# Nanobody mutations against beta-barrel assembly-enhancing protease

Target (the protease, possibly just one domain): MSGDEFRTPEERGEHVYELLERGRALLAAGDFMAAQVPLERARRLEPDKSSIREALGRAYFRSGRFEEAREEFAAVVERYPVDDYAHYCLGRAAEKTGRHLEARRHAALAACMRPDRADYRAFLERLRAS

Starting nanobody: EVQLVESGGGLVQAGGSLGLSCSASGLISGIYDTGWYRQAPGKQREFVARISFRDSIYYADTVKGRFTISRDNAKNTVYLQMNSLKPEDTAVYYCSSSDWLDPNYWGQGTLVTVSS

Structure prediction before any mutation:
């Protein structure tokens, strides 16, 4: 699909939605490498759409591409700095890439935003113990 | 750790209905996506349905329109309502849960047999 040219913005938006949903279905099926293909195409068409970035970050993380995952989650956090789950995901990717101060910072933010989430607290405690 | 327990399996005639449930216990605060997979004898485990914590729902093409997934957050339970059952739906059904970033937790499975 090298010809991503569209007659209208609405036609492009419909195609991006189809790509995103294809990627999400592949993620749901556990096909993390395969999910990257439609998601990377969707990102090329709408680079600032945080739902695409989140899905792609998940695909990268689950396939061991932690630097790429971190970049995607960082983009979500930059756009939506009060998204507690995006902070948690960014913290997890930062940990995997050896960025310990970044990991603690974002883990702490997630835990602060959602103190009812024991998994956020457990992650933060693990980082502080290491 | 999260422990997942499936229930509701059994024998049902073709065209019938059956409801499965998946209850979570242990460190359950990290349940984001919960789904159902199935494995028929001699076949690979296959995706059936998934519900995210943001309530996005996904189905395999083979079950769309017949199966419905839902969640009761107060009970930490996910349900799979199976209608218009066919003999090819016969399988062990597994509940699986994930925080999107870690490998899935799996239940022990519950057998569904659909007689022709």
């Amino acid at each position: 699909m090298s010809g991503d040219e569209f007659r209208t913005p609405e036609e492009r938006g419909e195609h991006v939605y189809e790509l995103l949903e294809r990627g999400r279905a592949l993620l749901a099926a556990g096909d993390f490498m395969a999910a990257q293909v439609p998601l990377e195409r969707a990102r090329r068409l709408e680079p600032d759409k945080s739902s695409i970035r989140e899905a792609l970050g998940r695909a990268y993380f689950r396939s061991g591409r932690f630097e790429e995952a971190r970049e995607e989650f960082a983009a979500v956090v930059e756009r939506y700095p009060v998204d507690d789950y995006a902070h948690y995901c960014l913290g997890r990717a930062a940990e995997k890439t050896g960025r310990h101060l970044e990991a603690r910072r974002h883990a702490a933010l997630a835990a602060c935003m959602r103190p009812d989430r024991a998994d956020y607290r457990a992650f933060l405690e693990r980082l502080r113990a290491s | 750790e999260v422990q997942l327990v499936e229930s509701g399996g059994g024998l049902v005639q073709a065209g019938g209905s059956l409801g499965l449930s998946c209850s979570a216990s242990g460190l359950i605060s990290g349940i984001y996506d919960t789904g159902w997979y199935r494995q028929a004898p001699g076949k690979q485990r296959e995706f059936v349905a998934r519900i995210s914590f943001r309530d996005s729902i996904y189905y395999a093409d083979t079950v769309k329109g017949r199966f419905t997934i839902s969640r009761d957050n107060a009970k930490n339970t996910v349900y799979l309502q199976m209608n218009s059952l066919k003999p090819e739906d016969t399988a062990v059904y597994y509940c699986s849960s994930s925080d999107w970033l870690d490998p899935n937790y799996w239940g022990q499975g519950t057998l569904v047999t659909v007689s022709s």

The site is mostly helical. In the starting complex, binder F47, R50 and Y58 gather around target A28, while CDR3 reaches an aromatic patch bordered by target R58, R62 and R92. Numbering runs sequentially along each chain and follows no antibody scheme.

All structures and binding outcomes here are computer predictions, not measurements. Each design is built from, and compared with, the best so far, called the incumbent.

## 1. P103S

Binder P103, in CDR3, only grazes target R62. With serine, the design ranks lower and has no reliable pose. Proline may matter more for holding the loop's shape than for its contact.

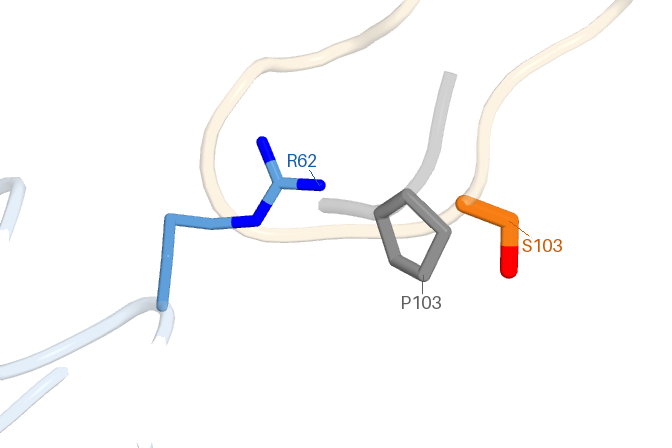
P103S beside target R62, with the old side chain gray, the new one orange and target residues blue. Each close-up shows one of several predicted models, with close polar atoms joined by dashes; the discussion ignores those that don't recur across predictions.

## 2. Y58E/L101N

Binder Y58 (CDR2) rests on target R24 and A28, and binder L101 (CDR3) sits among target F61, F73, C89 and R92. Predicted affinity decreases sharply. The pose is uncertain; both polar replacements probably sacrifice nonpolar packing, but their effects cannot be separated.

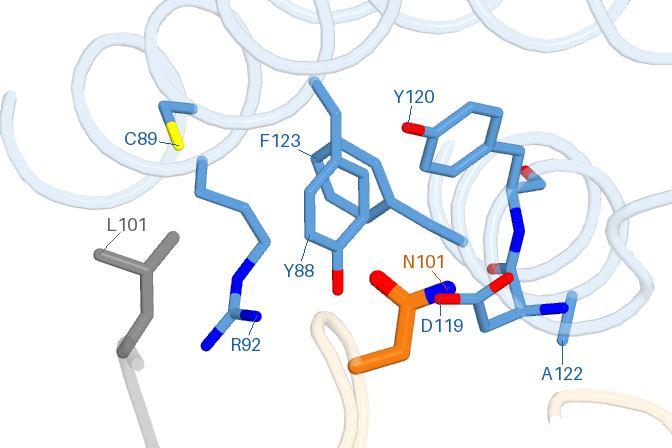
L101N laid onto the earlier pose, with target Y88, C89, R92 and D119 among the residues shown.

## 3. Y58K/W100Y

Binder Y58 covers target R24 and A28, while binder W100 (CDR3) lies against target E54, R58 and Y85. This pair ranks worse. No dependable pose emerges, and either mutation could be responsible.

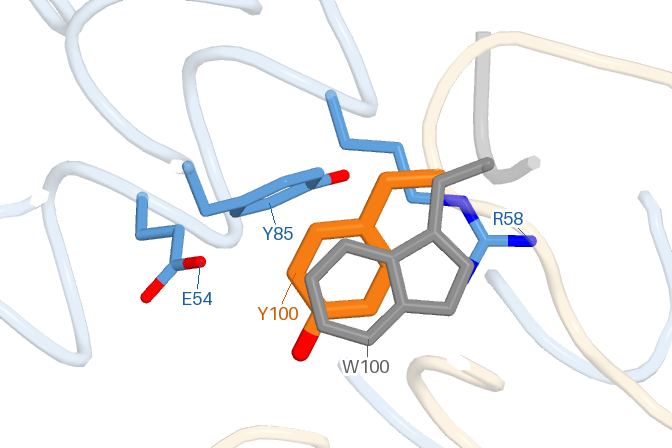
W100Y with target E54, R58 and Y85.

## 4. S29T/R54L

Binder S29 (CDR1) brushes target R117 and A118, and binder R54 (CDR2) forms a salt bridge with target D83. The design ranks far lower and cannot be placed with confidence. Leucine cannot make that bridge, a plausible cost, though neither mutation is tested alone.

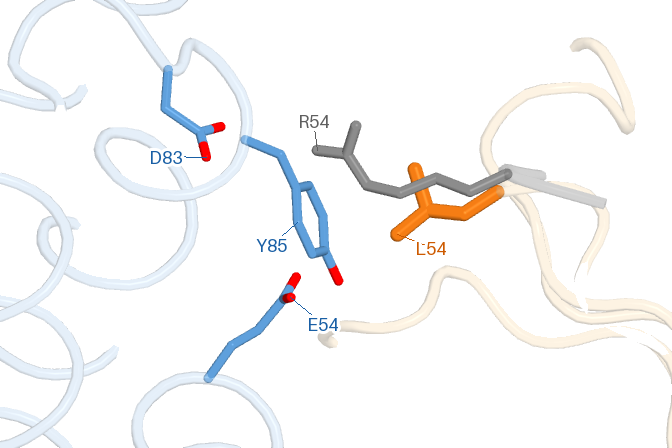
R54L laid onto the earlier pose, near target E54, D83 and Y85.

## 5. N104D

Binder N104, in CDR3, makes marginal contact with target R62. Predicted affinity increases, and this design becomes the incumbent. D104 forms a salt bridge with R62, while binder R54 loses its bridge to target D83. A negative charge likely suits this arginine-rich edge of the site.

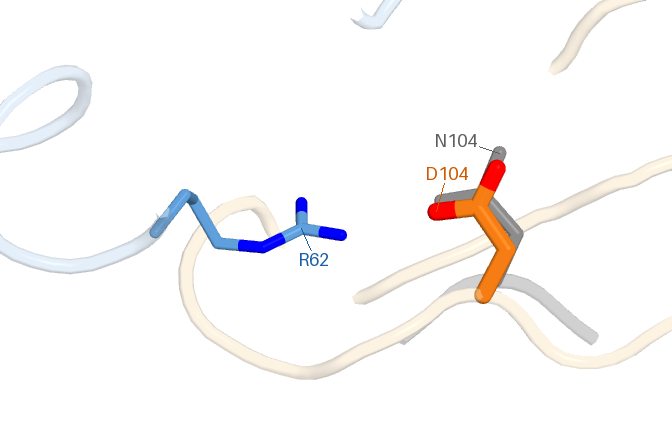
N104D beside target R62.

## 6. D104S

Binder D104 pairs with target R62. Serine here is predicted to destabilize the complex. It makes no lasting contact, and binder Y58 loses its packing on target A25 and A28, although binder R54 regains target D83. The result supports a role for the charge at 104.

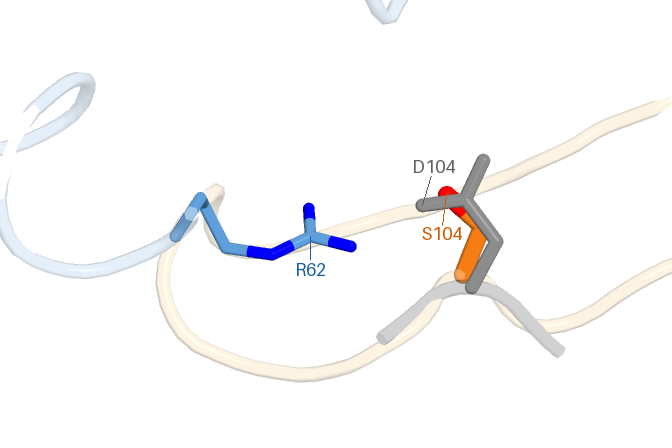
D104S beside target R62.

## 7. D99V/W100I

Binder D99 (CDR3) has a salt bridge to target R92 and hydrogen bonds to target Y88 and, through its backbone, Y85. Binder W100 lies on target E54, R58 and Y85, with a backbone hydrogen bond to R58. The double mutant ranks higher and is carried forward.

V99 has no persistent contact, but I100 packs against target Y85 and Y88 and bonds to R92 through its backbone. Salt bridges from binder D33 to target R58 and binder R54 to target E54 disappear. A better fit against the tyrosines may outweigh these polar losses, but the gain belongs to the pair.

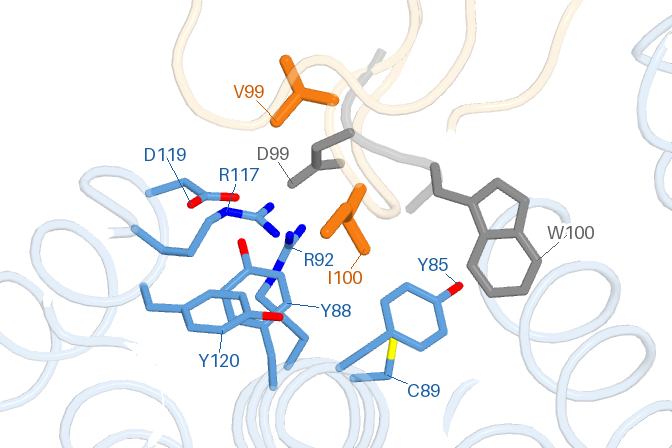
D99V/W100I with target residues including Y85, Y88, R92 and D119.

## 8. D102Y

Binder D102 (CDR3) makes a salt bridge with target R92 and a backbone hydrogen bond to target R62. Predicted affinity is lower with tyrosine. The new side chain leans on R92 and hydrogen-bonds to target R126, and binder L101 gains a backbone bond to R92. These apparently do not make up for the lost charge pair.

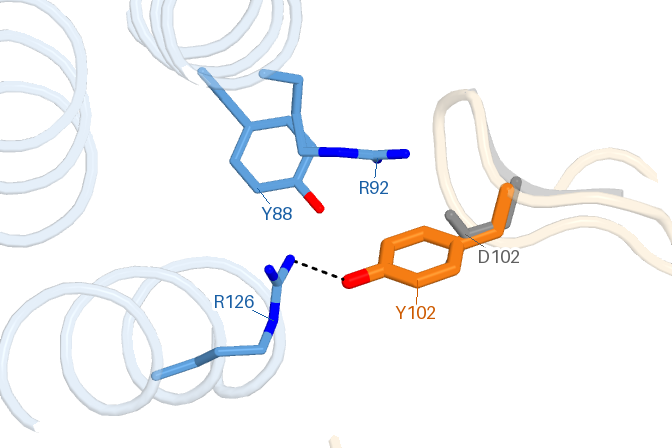
D102Y with target Y88, R92 and R126.

## 9. S29L

Binder S29 now hydrogen-bonds to the backbone of target A118. The leucine design ranks far better and takes over as incumbent. L29 itself has no stable target contact. However, binder Y32 gains packing and a hydrogen bond with target D119, and binder R54 bridges to target E54. The benefit is probably indirect, perhaps through a reshaped CDR1.

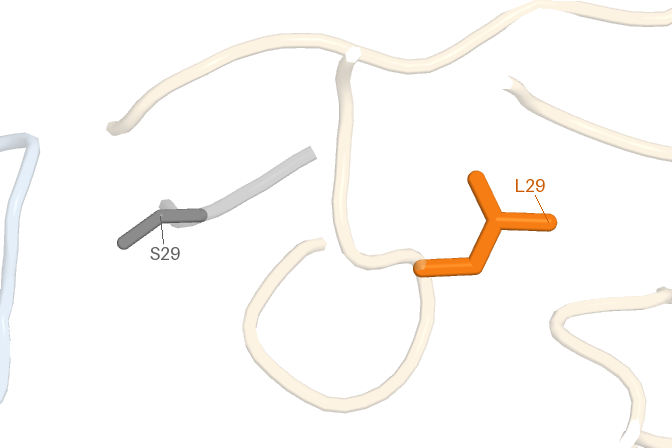
S29L with the old binder laid onto the new pose and no target residue close enough to draw.

## 10. V99I

Binder V99 lightly touches target Y88 and D119. Isoleucine ranks lower. It packs against D119, and pressing more nonpolar bulk onto a carboxylate may be unfavorable.

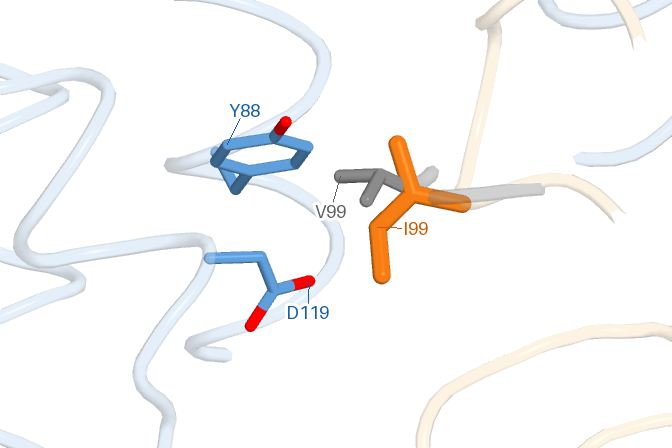
V99I with target Y88 and D119.

## 11. G30S

Binder G30, in CDR1, has no consistent contact with the target. The mutation is predicted to destabilize the complex. Serine finds no partner either, so contacts do not explain the result; the loop may need glycine's backbone freedom.

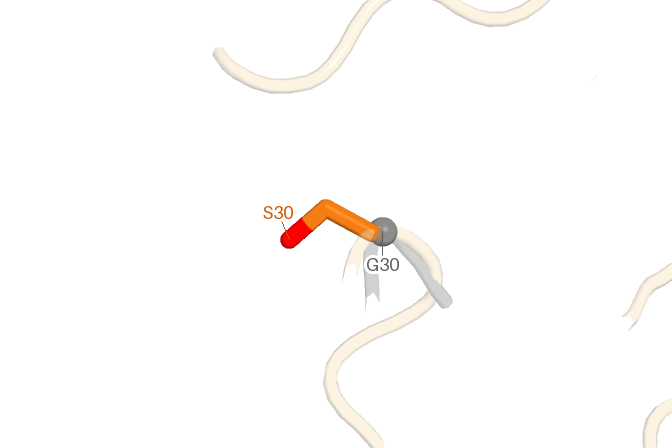
G30S, with no target residue near enough to show.

## 12. Y58I

Binder Y58 spans target R24, A25 and A28. Predicted affinity is much lower with isoleucine. It keeps R24 and A25 but misses A28, while binder R54 gains a bridge to target D83. The long, flat ring likely covers this helix better than a short, branched side chain.

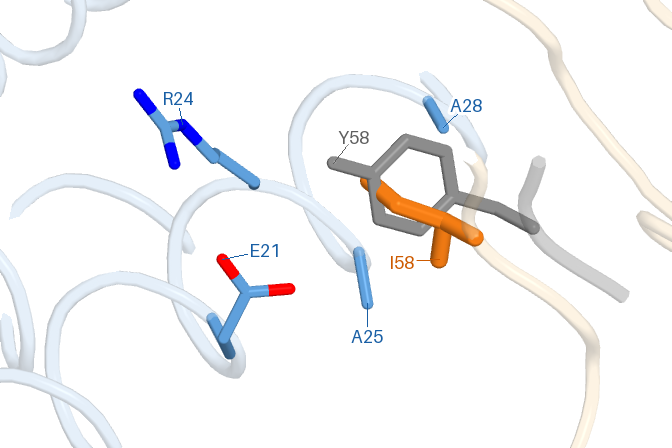
Y58I with target E21, R24, A25 and A28.

## 13. Y32N/V99G

Binder Y32 (CDR1) packs and hydrogen-bonds with target D119, and binder V99 skims target Y88 and D119. The design ranks better, so both mutations stay. Neither new residue holds a target contact, but binder I31 now settles against D119. Smaller side chains may make room for this, though their separate contributions are unknown.

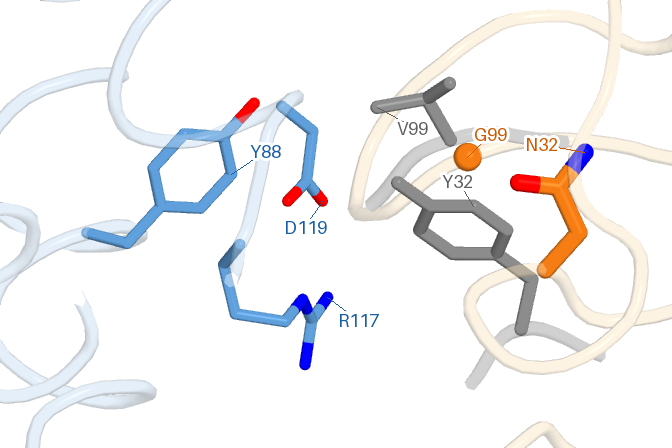
Y32N/V99G with target Y88, R117 and D119.

## 14. I100T

Binder I100 sits against target Y85 and Y88, with its backbone bonded to target R92. Threonine is predicted to destabilize the complex greatly. It touches target R58 and hydrogen-bonds to Y85, giving up Y88 and R92. Since both side chains are beta-branched, isoleucine's larger nonpolar surface is the likely difference.

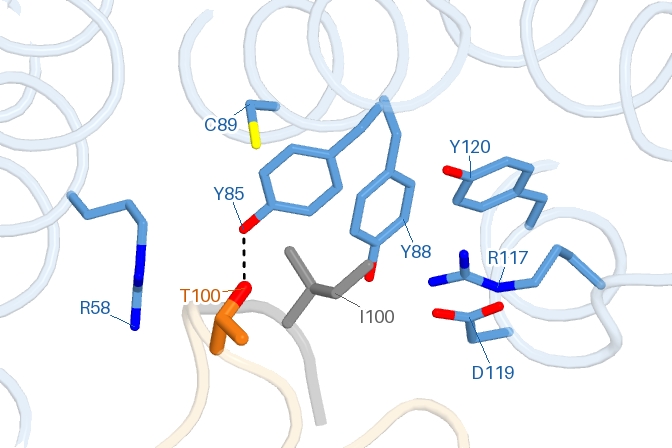
I100T with target residues including R58, Y85 and Y88.

## 15. S56N/D104N

Binder S56 (CDR2) has no regular target partner, and in this incumbent binder D104 only grazes target R62. Predicted affinity decreases. The two asparagines leave those contacts essentially unchanged. Weaker long-range attraction to R62 would fit designs 5 and 6, but S56N may also contribute.

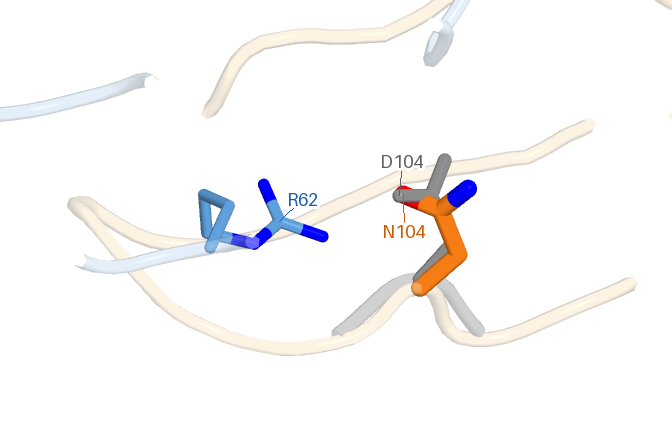
D104N beside target R62.

## 16. L101Y

Binder L101 nestles among target R58, F61, F73, C89 and R92. With tyrosine, the design ranks far worse and yields no trustworthy pose. The pocket probably fits leucine too closely to accept a larger ring with a polar tip.

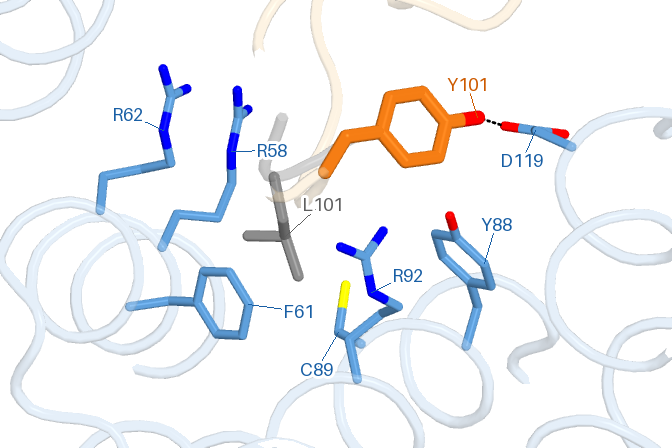
L101Y with target residues including R58, F61, C89 and R92.

## 17. Y58K/I100G

Binder Y58 lies across target R24, A25 and A28, and binder I100 engages target Y85, Y88 and R92. Predicted affinity decreases steeply. K58 has no steady contact, and G100 makes only a backbone hydrogen bond to target R62.

The pose shifts: binder I31, Y37 and F47 lose target R117, A29 and A28, respectively, while binder I28 and G99 pick up target D119 and R58. Removing packing from two parts of the site at once likely lets the nanobody slide.

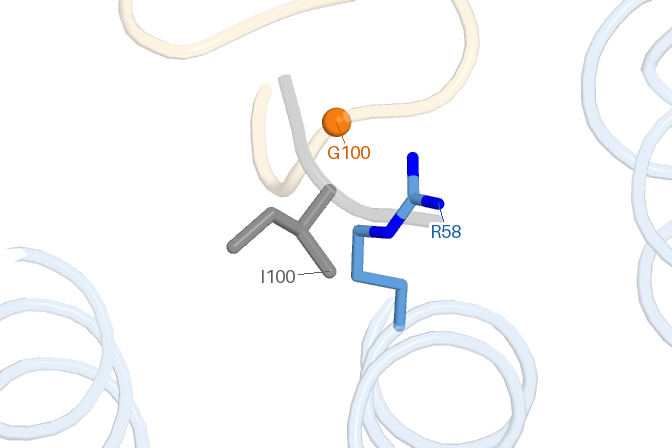
I100G near target R58, with the old binder laid onto the new pose.

## The final design

Design 13 is the best overall. It carries S29L/Y32N/D99G/W100I/N104D, ranks far higher than the start and has a confidently predicted interface.

Final nanobody: EVQLVESGGGLVQAGGSLGLSCSASGLILGINDTGWYRQAPGKQREFVARISFRDSIYYADTVKGRFTISRDNAKNTVYLQMNSLKPEDTAVYYCSSSGILDPDYWGQGTLVTVSS

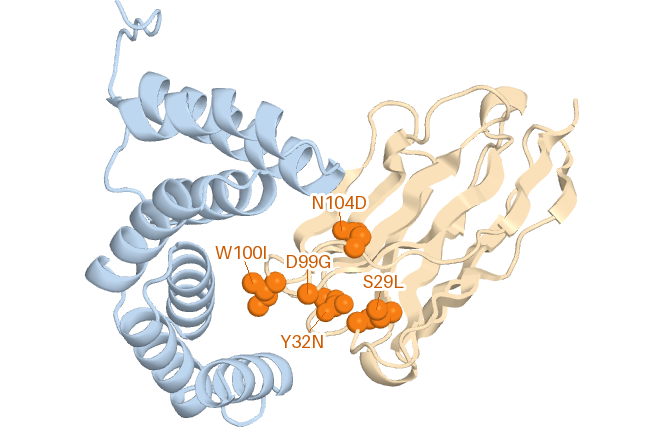
The final complex, with the target pale blue, the binder pale orange and side chains that differ from the start as orange spheres.

## What this target wants from a binder

The predictions favor a compact, nonpolar CDR3 tip: isoleucine at 100 against target Y85 and Y88, and leucine at 101 in the pocket around target F61, F73 and C89. Beside it they favor aspartates, at 102 for target R92 and at 104 near target R62.

A second patch, around target A28, prefers tyrosine at binder position 58. Binder Y37, F47 and R50 also contact this patch, binder F53 and R54 rest on target Y85, and binder I31 meets target R117 and D119, though none of these six is mutated alone. Binder L29, G30 and P103 are favored despite little or no contact, probably for loop shape, and N32 and G99 are favored as a pair.

In the binder, the predictions argue against small or polar residues at 100, bulky or polar ones at 101, isoleucine at 99, losing the ring at 58, and removing the charge at 102 or 104.